Client: The target is a bacterial LysR-family helix-turn-helix regulatory protein: MKGLDYRWLEALDAVIANGGFERAADALFITQSAVSQRVKQLEKLVAQPVLIRELPPQPTPIGKNYWGCIVAFNY

The starting nanobody is: QLQLVETGGGLVKPGGSLRLSCVVSGFTIIHKAMAWVRQAPGKELEWVSSIYGLGSGAYYEDSVKGRFTISTDNAKNTLYLQMSSLKPEDTAVYYCARQVKRDGDYDYWGQGTQVTVSS

Modelled complex:
């Protein structure tokens, strides 16, 4: 898969696991707009949303697949 | 029952090295920002370093850059601080903590481990 950046998957994890874009930004030491941009880059690569707009955000089916991969590889 | 337990402190001469460990139970560090924070005798708490469990990068206070390395072992749920080129000014109690905000809010703390750098 061309162009996949680990930082996009890291942003997806932080949003889901910390319960929002602001909390993800705090955890990653970057801005909230940077978190949003990284998630948007992942969505551009996979040509569909990776998050469901809920409180807290939840992964879509494809978002869950990518999230599961990065979590598994870091154990 | 959240628990953070620091070990690895001790007495070391200037220029020496120590590795601190923080074993975490009750939550998984892989999804969290974790930090080392220190307090010298009679001084305020000072942030030392932070890392996100899945992150590709780490952040350091200016005075420790190049000398300290923060890392995690996610399979062991453990946070580390490798300290090198230690100076007397590094003498402090070192705490591991879970970081809530980039500006220094922490919601869970360990008990601390003493590091003493002296001739």
């Amino acid at each position: 898969m061309k162009g996949l950046d680990y930082r996009w998957l890291e942003a997806l994890d932080a949003v889901i696991a910390n319960g929002g874009f602001e909390r993800a930004a705090d955890a990653l030491f970057i801005t909230q707009s940077a978190v949003s941009q990284r998630v948007k880059q992942l969505e551009k690569l996979v040509a569909q949303p990776v998050l469901i707009r809920e409180l807290p955000p939840q992964p879509t089916p494809i978002g869950k697949n990518y999230w599961g991969c990065i979590v598994a590889f870091n154990y | 029952q959240l628990q953070l337990v620091e070990t690895g402190g001790g007495l070391v001469k200037p220029g020496g090295s120590l590795r601190l460990s923080c074993v975490v139970s009750g939550f998984t560090i892989i999804h969290k920002a974790m930090a080392w924070v220190r307090q010298a005798p009679g001084k305020e708490l000072e942030w030392v370093s932070s890392i996100y469990g899945l992150g590709s990068g780490a952040y350091y206070e200016d005075s420790v850059k190049g000398r300290f390395t923060i890392s995690t072992d996610n399979a062991k749920n453990t946070l580390y601080l490798q300290m090198s080129s230690l100076k007397p000014e590094d003498t402090a109690v070192y705490y591991c903590a879970r970081q809530v905000k980039r500006d220094g809010d922490y919601d869970y703390w360990g008990q601390g481990t003493q590091v003493t750098v002296s001739s």

How does it sit?

Consultant: All structures and binding changes here are computed predictions, not measurements. Numbering is sequential along each chain, with no antibody scheme. In CDR1, His31 hydrogen-bonds to target Asp13 and Asn18. In CDR2, Tyr52 lies against the target's helices, while the backbone of Gly55 and Ser56 bonds to target Glu10. Binder Ser50, Tyr59, Gln99 and Arg102 surround Phe29 on a target loop.

Client: Does changing binder isoleucine 30 to leucine leave the target more firmly bound?

Consultant: No, about as firmly in the prediction. Either isomer rests against target Asn74 and Tyr75, though binder His31 loses contact with target Val71. The start remains the working design.

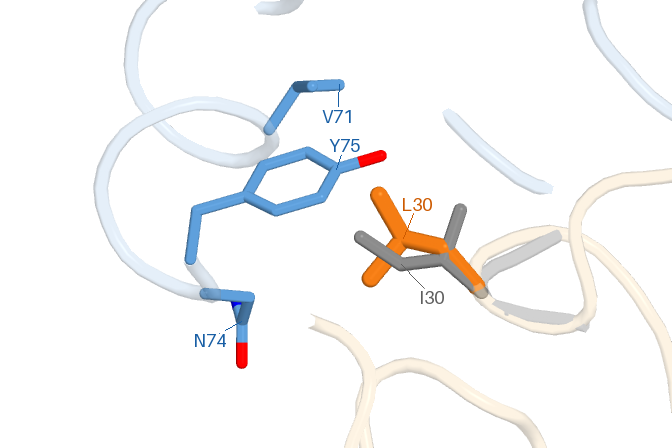
Isoleucine 30 to leucine, with the old side chain gray, the new orange, and target Val71, Asn74 and Tyr75 blue. In every panel, a dashed line is a polar contact in that particular model; a bond that most other predictions lack is treated as absent in the text.

Client: How does serine 56 to glycine stack up against the working design?

Consultant: Far behind in predicted binding. Serine's backbone bonds to target Glu10, whereas the variant has no reliable placement. Glycine may make this turn too flexible.

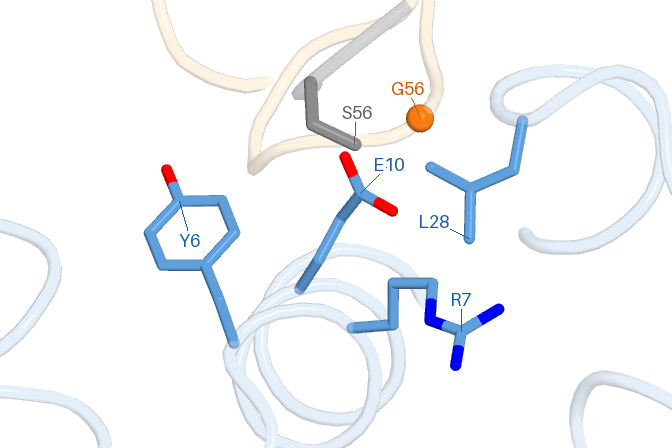
Serine 56 to glycine, overlaid on the earlier pose near target Tyr6, Arg7, Glu10 and Leu28.

Client: Does leucine 54 to tyrosine damage the interface?

Consultant: No, binding is expected to hold. This CDR2 leucine touches target Asp13 and Asn74, with a backbone bond to Tyr6. Tyrosine instead meets target Glu10 and Leu28 and hydrogen-bonds to Asp13. The binder shifts, with gains and losses elsewhere that seem to cancel. Leucine stays.

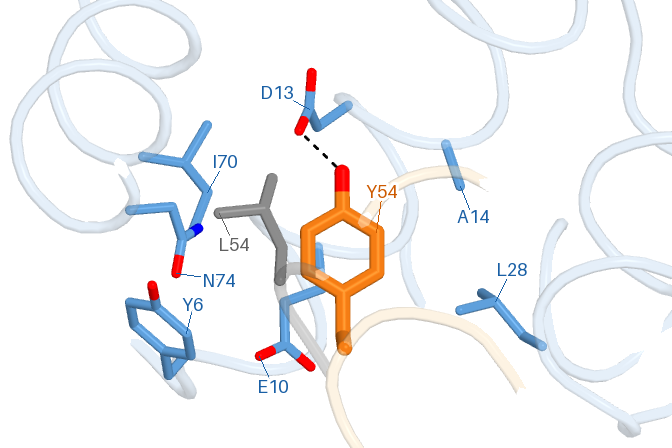
Leucine 54 to tyrosine, near target Tyr6, Glu10, Asp13, Leu28 and Asn74.

Client: Is leucine 54 to methionine an improvement?

Consultant: No, modelled binding is neither better nor worse, so leucine stays. Flexible methionine reaches target Tyr6, Glu10 and Ile70 but leaves Asn74, and CDR1 loses contacts with target Val71 and Tyr75.

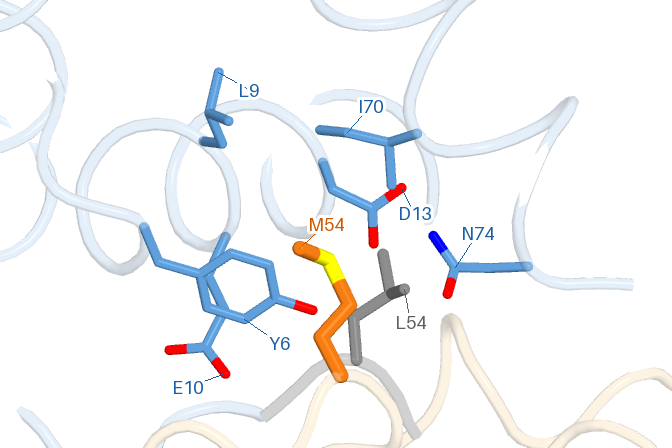
Leucine 54 to methionine, near target Tyr6, Glu10, Asp13, Ile70 and Asn74.

Client: Give me a call on serine 56 to glutamate: keep, cut or indifferent?

Consultant: Cut; predicted binding worsens greatly. No dependable pose emerges. Serine's backbone bonds to target Glu10, so a negative charge here might be repelled.

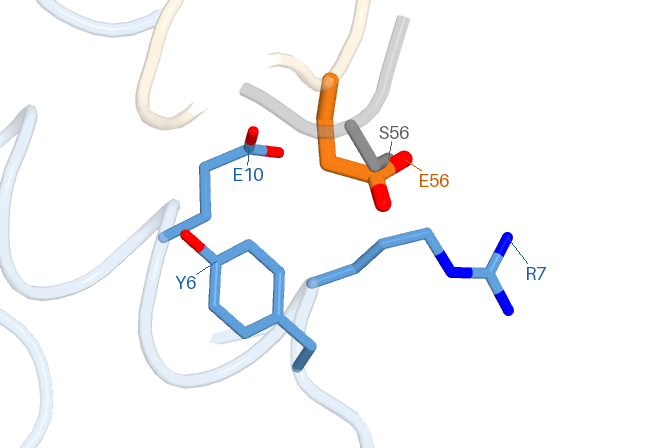
Serine 56 to glutamate, overlaid on the earlier pose near target Tyr6, Arg7 and Glu10.

Client: Do serine 50 to threonine and tyrosine 52 to valine together give a firmer hold?

Consultant: No, a weaker one is predicted, and the pose is uncertain. Ser50 touches target Phe29, while Tyr52 spans target Glu10, Ala14, Ala27 and Leu28 and bonds to Asp13. Valine lacks that reach and the hydroxyl, but the trial cannot separate the edits. Neither is kept.

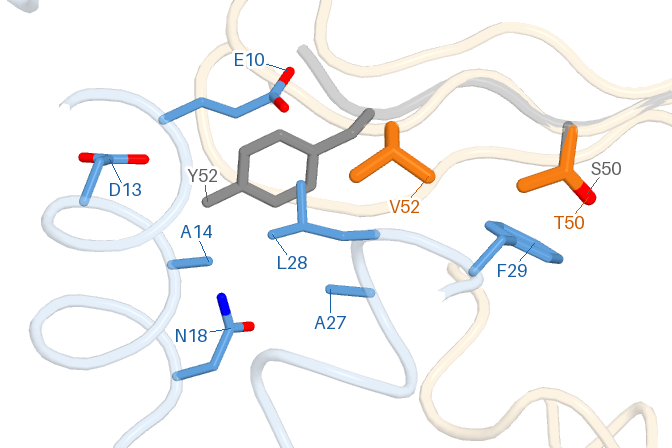
Serine 50 to threonine and tyrosine 52 to valine, overlaid on the earlier pose near target Asp13, Ala14, Leu28 and Phe29.

Client: How does threonine 28 to proline compare with the working design?

Consultant: Ahead in computed binding, so proline is carried forward. Both residues only graze target Tyr75, so contacts do not explain the gain. Proline may stiffen CDR1 in a useful shape.

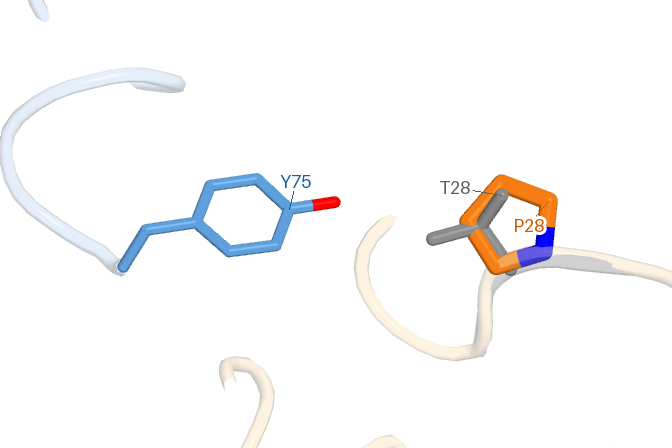
Threonine 28 to proline, beside target Tyr75.

Client: With proline in place, does serine 56 to glycine harm the interface?

Consultant: Yes, binding is expected to suffer badly. Serine now touches target Tyr6 besides bonding to Glu10, and the glycine variant again cannot be placed with confidence. Serine stays.

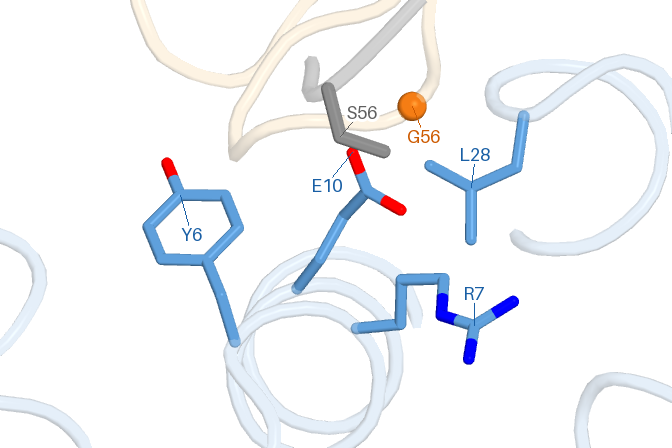
Serine 56 to glycine, overlaid on the earlier pose near target Tyr6, Arg7, Glu10 and Leu28.

Client: Does tyrosine 59 to isoleucine improve binding?

Consultant: Yes, a large predicted improvement, and it joins the working design. Isoleucine gives up tyrosine's hydrogen bond to the backbone of target Leu28 but still lies against Phe29. Meanwhile, Lys101 and Arg102 in CDR3 gain salt bridges to target Asp26, and Arg102 adds a backbone bond to it. The smaller hydrophobic side chain may let CDR3 settle closer.

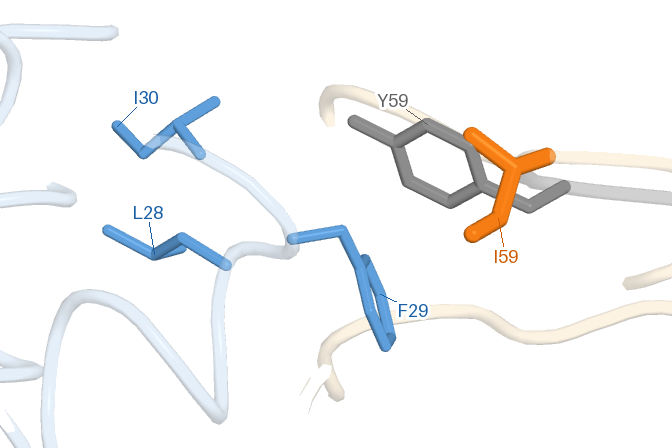
Tyrosine 59 to isoleucine, near target Leu28, Phe29 and Ile30.

Client: Keep, cut or indifferent on leucine 54 to methionine in this background?

Consultant: Cut; modelled binding worsens. Methionine trades the same local contacts as before, but target Asp26 now loses its salt bridge with binder Lys101 and its backbone bond with Arg102. A neutral edit can apparently turn costly once there are new contacts to disturb.

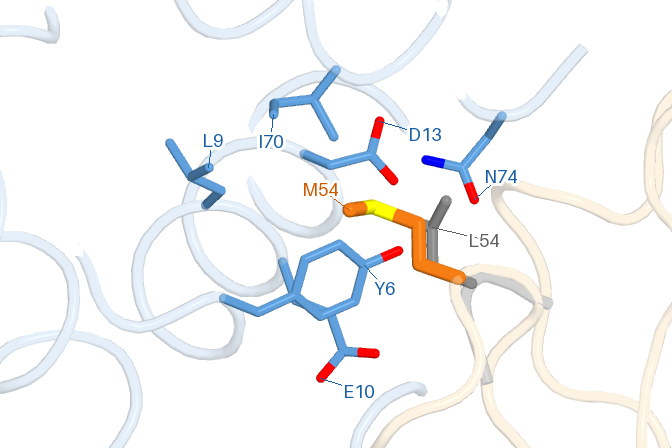
Leucine 54 to methionine, near target Tyr6, Glu10, Asp13, Ile70 and Asn74.

Client: Is the target held more firmly with leucine 54 to isoleucine plus lysine 101 to serine?

Consultant: Yes, more firmly by prediction, and both are carried forward. Isoleucine drops the backbone bond to target Tyr6, keeps Asp13 and Asn74, and adds hydrophobic Val71. Serine only brushes target Asp26, giving up lysine's salt bridge. Better packing may outweigh that loss, but neither edit can be credited alone.

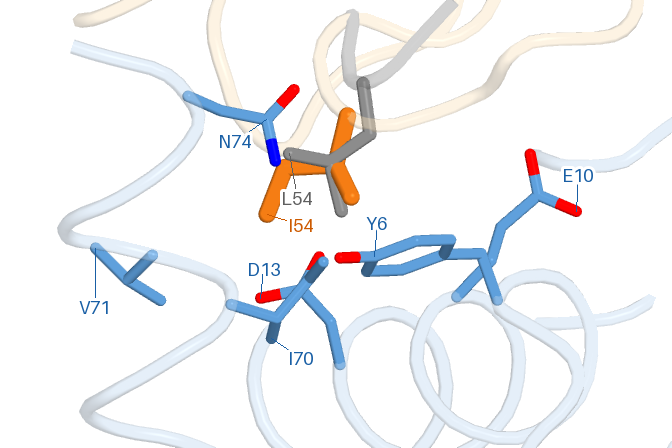
Leucine 54 to isoleucine, near target Tyr6, Asp13, Val71 and Asn74.

Client: Where does isoleucine 54 to phenylalanine stand against the working design?

Consultant: Far behind, as computed. The ring leaves target Val71 and Asn74 for Tyr6, Leu9, Glu10 and Ile70. Binder Ser56 gains a bond to target Glu10, but binder Tyr52, Asn74 and Arg102 lose polar links to target Asn18, Asn74 and Glu22, respectively. Fitting the ring may pull the wider interface out of register.

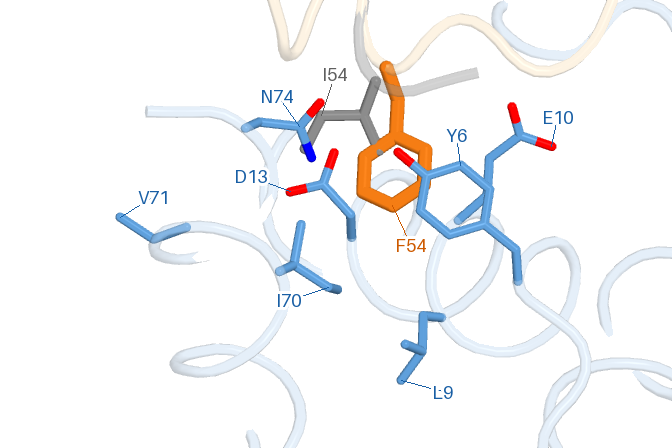
Isoleucine 54 to phenylalanine, near target Tyr6, Leu9, Glu10, Ile70 and Val71.

Client: Would proline 28 to tyrosine damage the interface?

Consultant: Yes, predicted binding suffers greatly. Proline skims target Tyr75, and tyrosine finds no lasting contact. So small a contact change explains little, which again suggests loop shape matters.

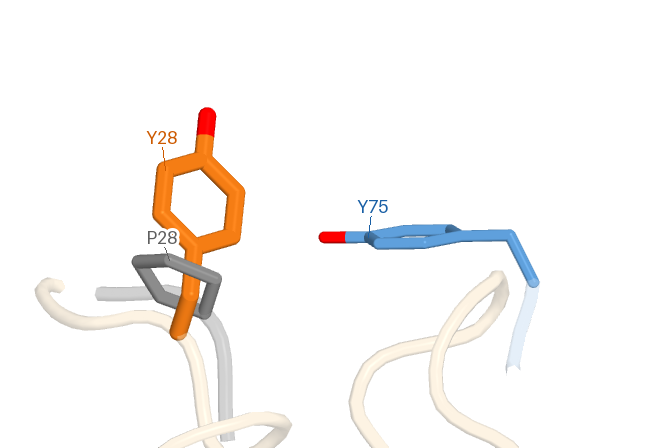
Proline 28 to tyrosine, beside target Tyr75.

Client: Is alanine 33 to leucine an improvement?

Consultant: No, a large modelled regression. Both side chains touch target Ala27 and Phe29 from CDR1, but with leucine, binder His31, Gln99 and Arg102 lose contacts with target Asn18, Phe29 and Glu22, respectively. The added bulk probably wedges the surfaces apart.

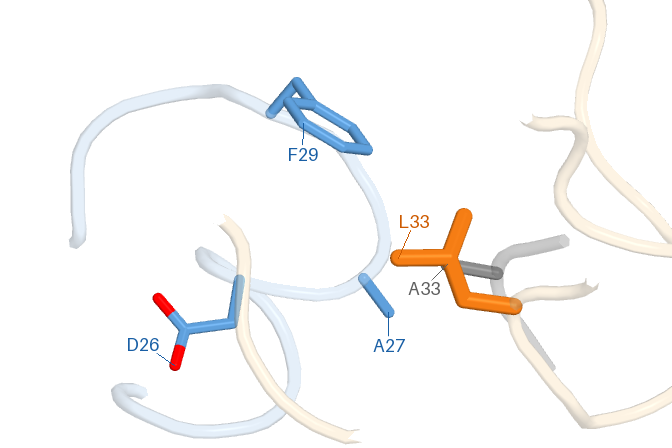
Alanine 33 to leucine, near target Asp26, Ala27 and Phe29.

Client: What is your call on alanine 33 to leucine with tyrosine 52 to phenylalanine?

Consultant: Cut; computed binding falls sharply, with no trustworthy pose. Phenylalanine lacks the hydroxyl of Tyr52, which bonds to target Asp13 and Asn18. However, leucine beside target Ala27 and Phe29 is very unfavorable alone, so phenylalanine's share is unknown.

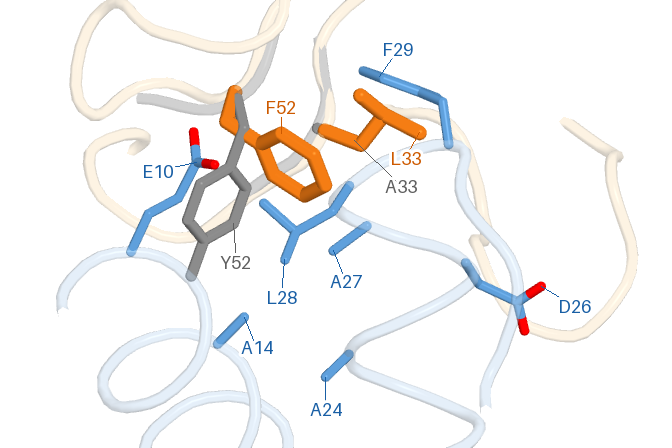
Alanine 33 to leucine and tyrosine 52 to phenylalanine, overlaid on the earlier pose near target Ala14, Ala27, Leu28 and Phe29.

Client: Does lysine 32 to histidine tighten the hold on the target?

Consultant: No, the predicted hold is far weaker. This CDR1 lysine makes only glancing contact with target Asn18, and the variant's placement is unresolved, so the contacts leave the drop unexplained. Lysine stays.

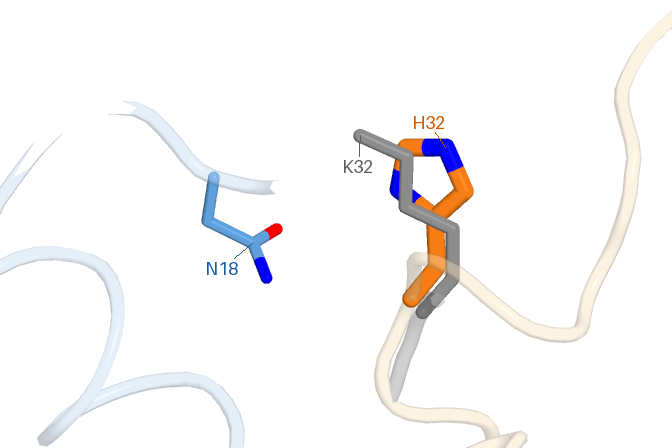
Lysine 32 to histidine, overlaid on the earlier pose near target Asn18.

Client: Which design ranks best overall?

Consultant: The one combining threonine 28 to proline, leucine 54 to isoleucine, tyrosine 59 to isoleucine and lysine 101 to serine: QLQLVETGGGLVKPGGSLRLSCVVSGFPIIHKAMAWVRQAPGKELEWVSSIYGIGSGAIYEDSVKGRFTISTDNAKNTLYLQMSSLKPEDTAVYYCARQVSRDGDYDYWGQGTQVTVSS

Its predicted binding is far better than the start's, and its interface is modelled with confidence.

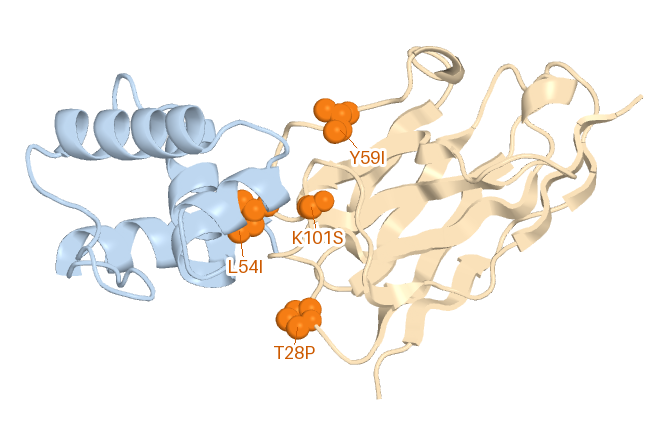
The final complex, with the target pale blue, the binder pale orange, and side chains differing from the start as orange spheres.

Client: What does this target want from a binder?

Consultant: The predictions favor enclosing target Phe29 with small Ala33 and Ser50, aliphatic Ile59, and Gln99. Along the target's helices, they favor ring side chains that can hydrogen-bond, with binder His31 and Tyr52 engaging target Asp13 and Asn18. Nearby, branched Ile54 meets target Val71, Ser56 offers its backbone to target Glu10, and hydrophobic binder Ile30 covers target Asn74 and Tyr75. Positively charged Arg102 pairs with target Glu22 and Asp26, while the charge at binder position 101 appears dispensable.

The predictions also favor binder Pro28 and Lys32, despite their scant contact. They argue against bulk at 33, phenylalanine or methionine at 54 in the improved interface, and glycine or glutamate at 56. Extra local contacts seem to be worth little when they cost polar links elsewhere.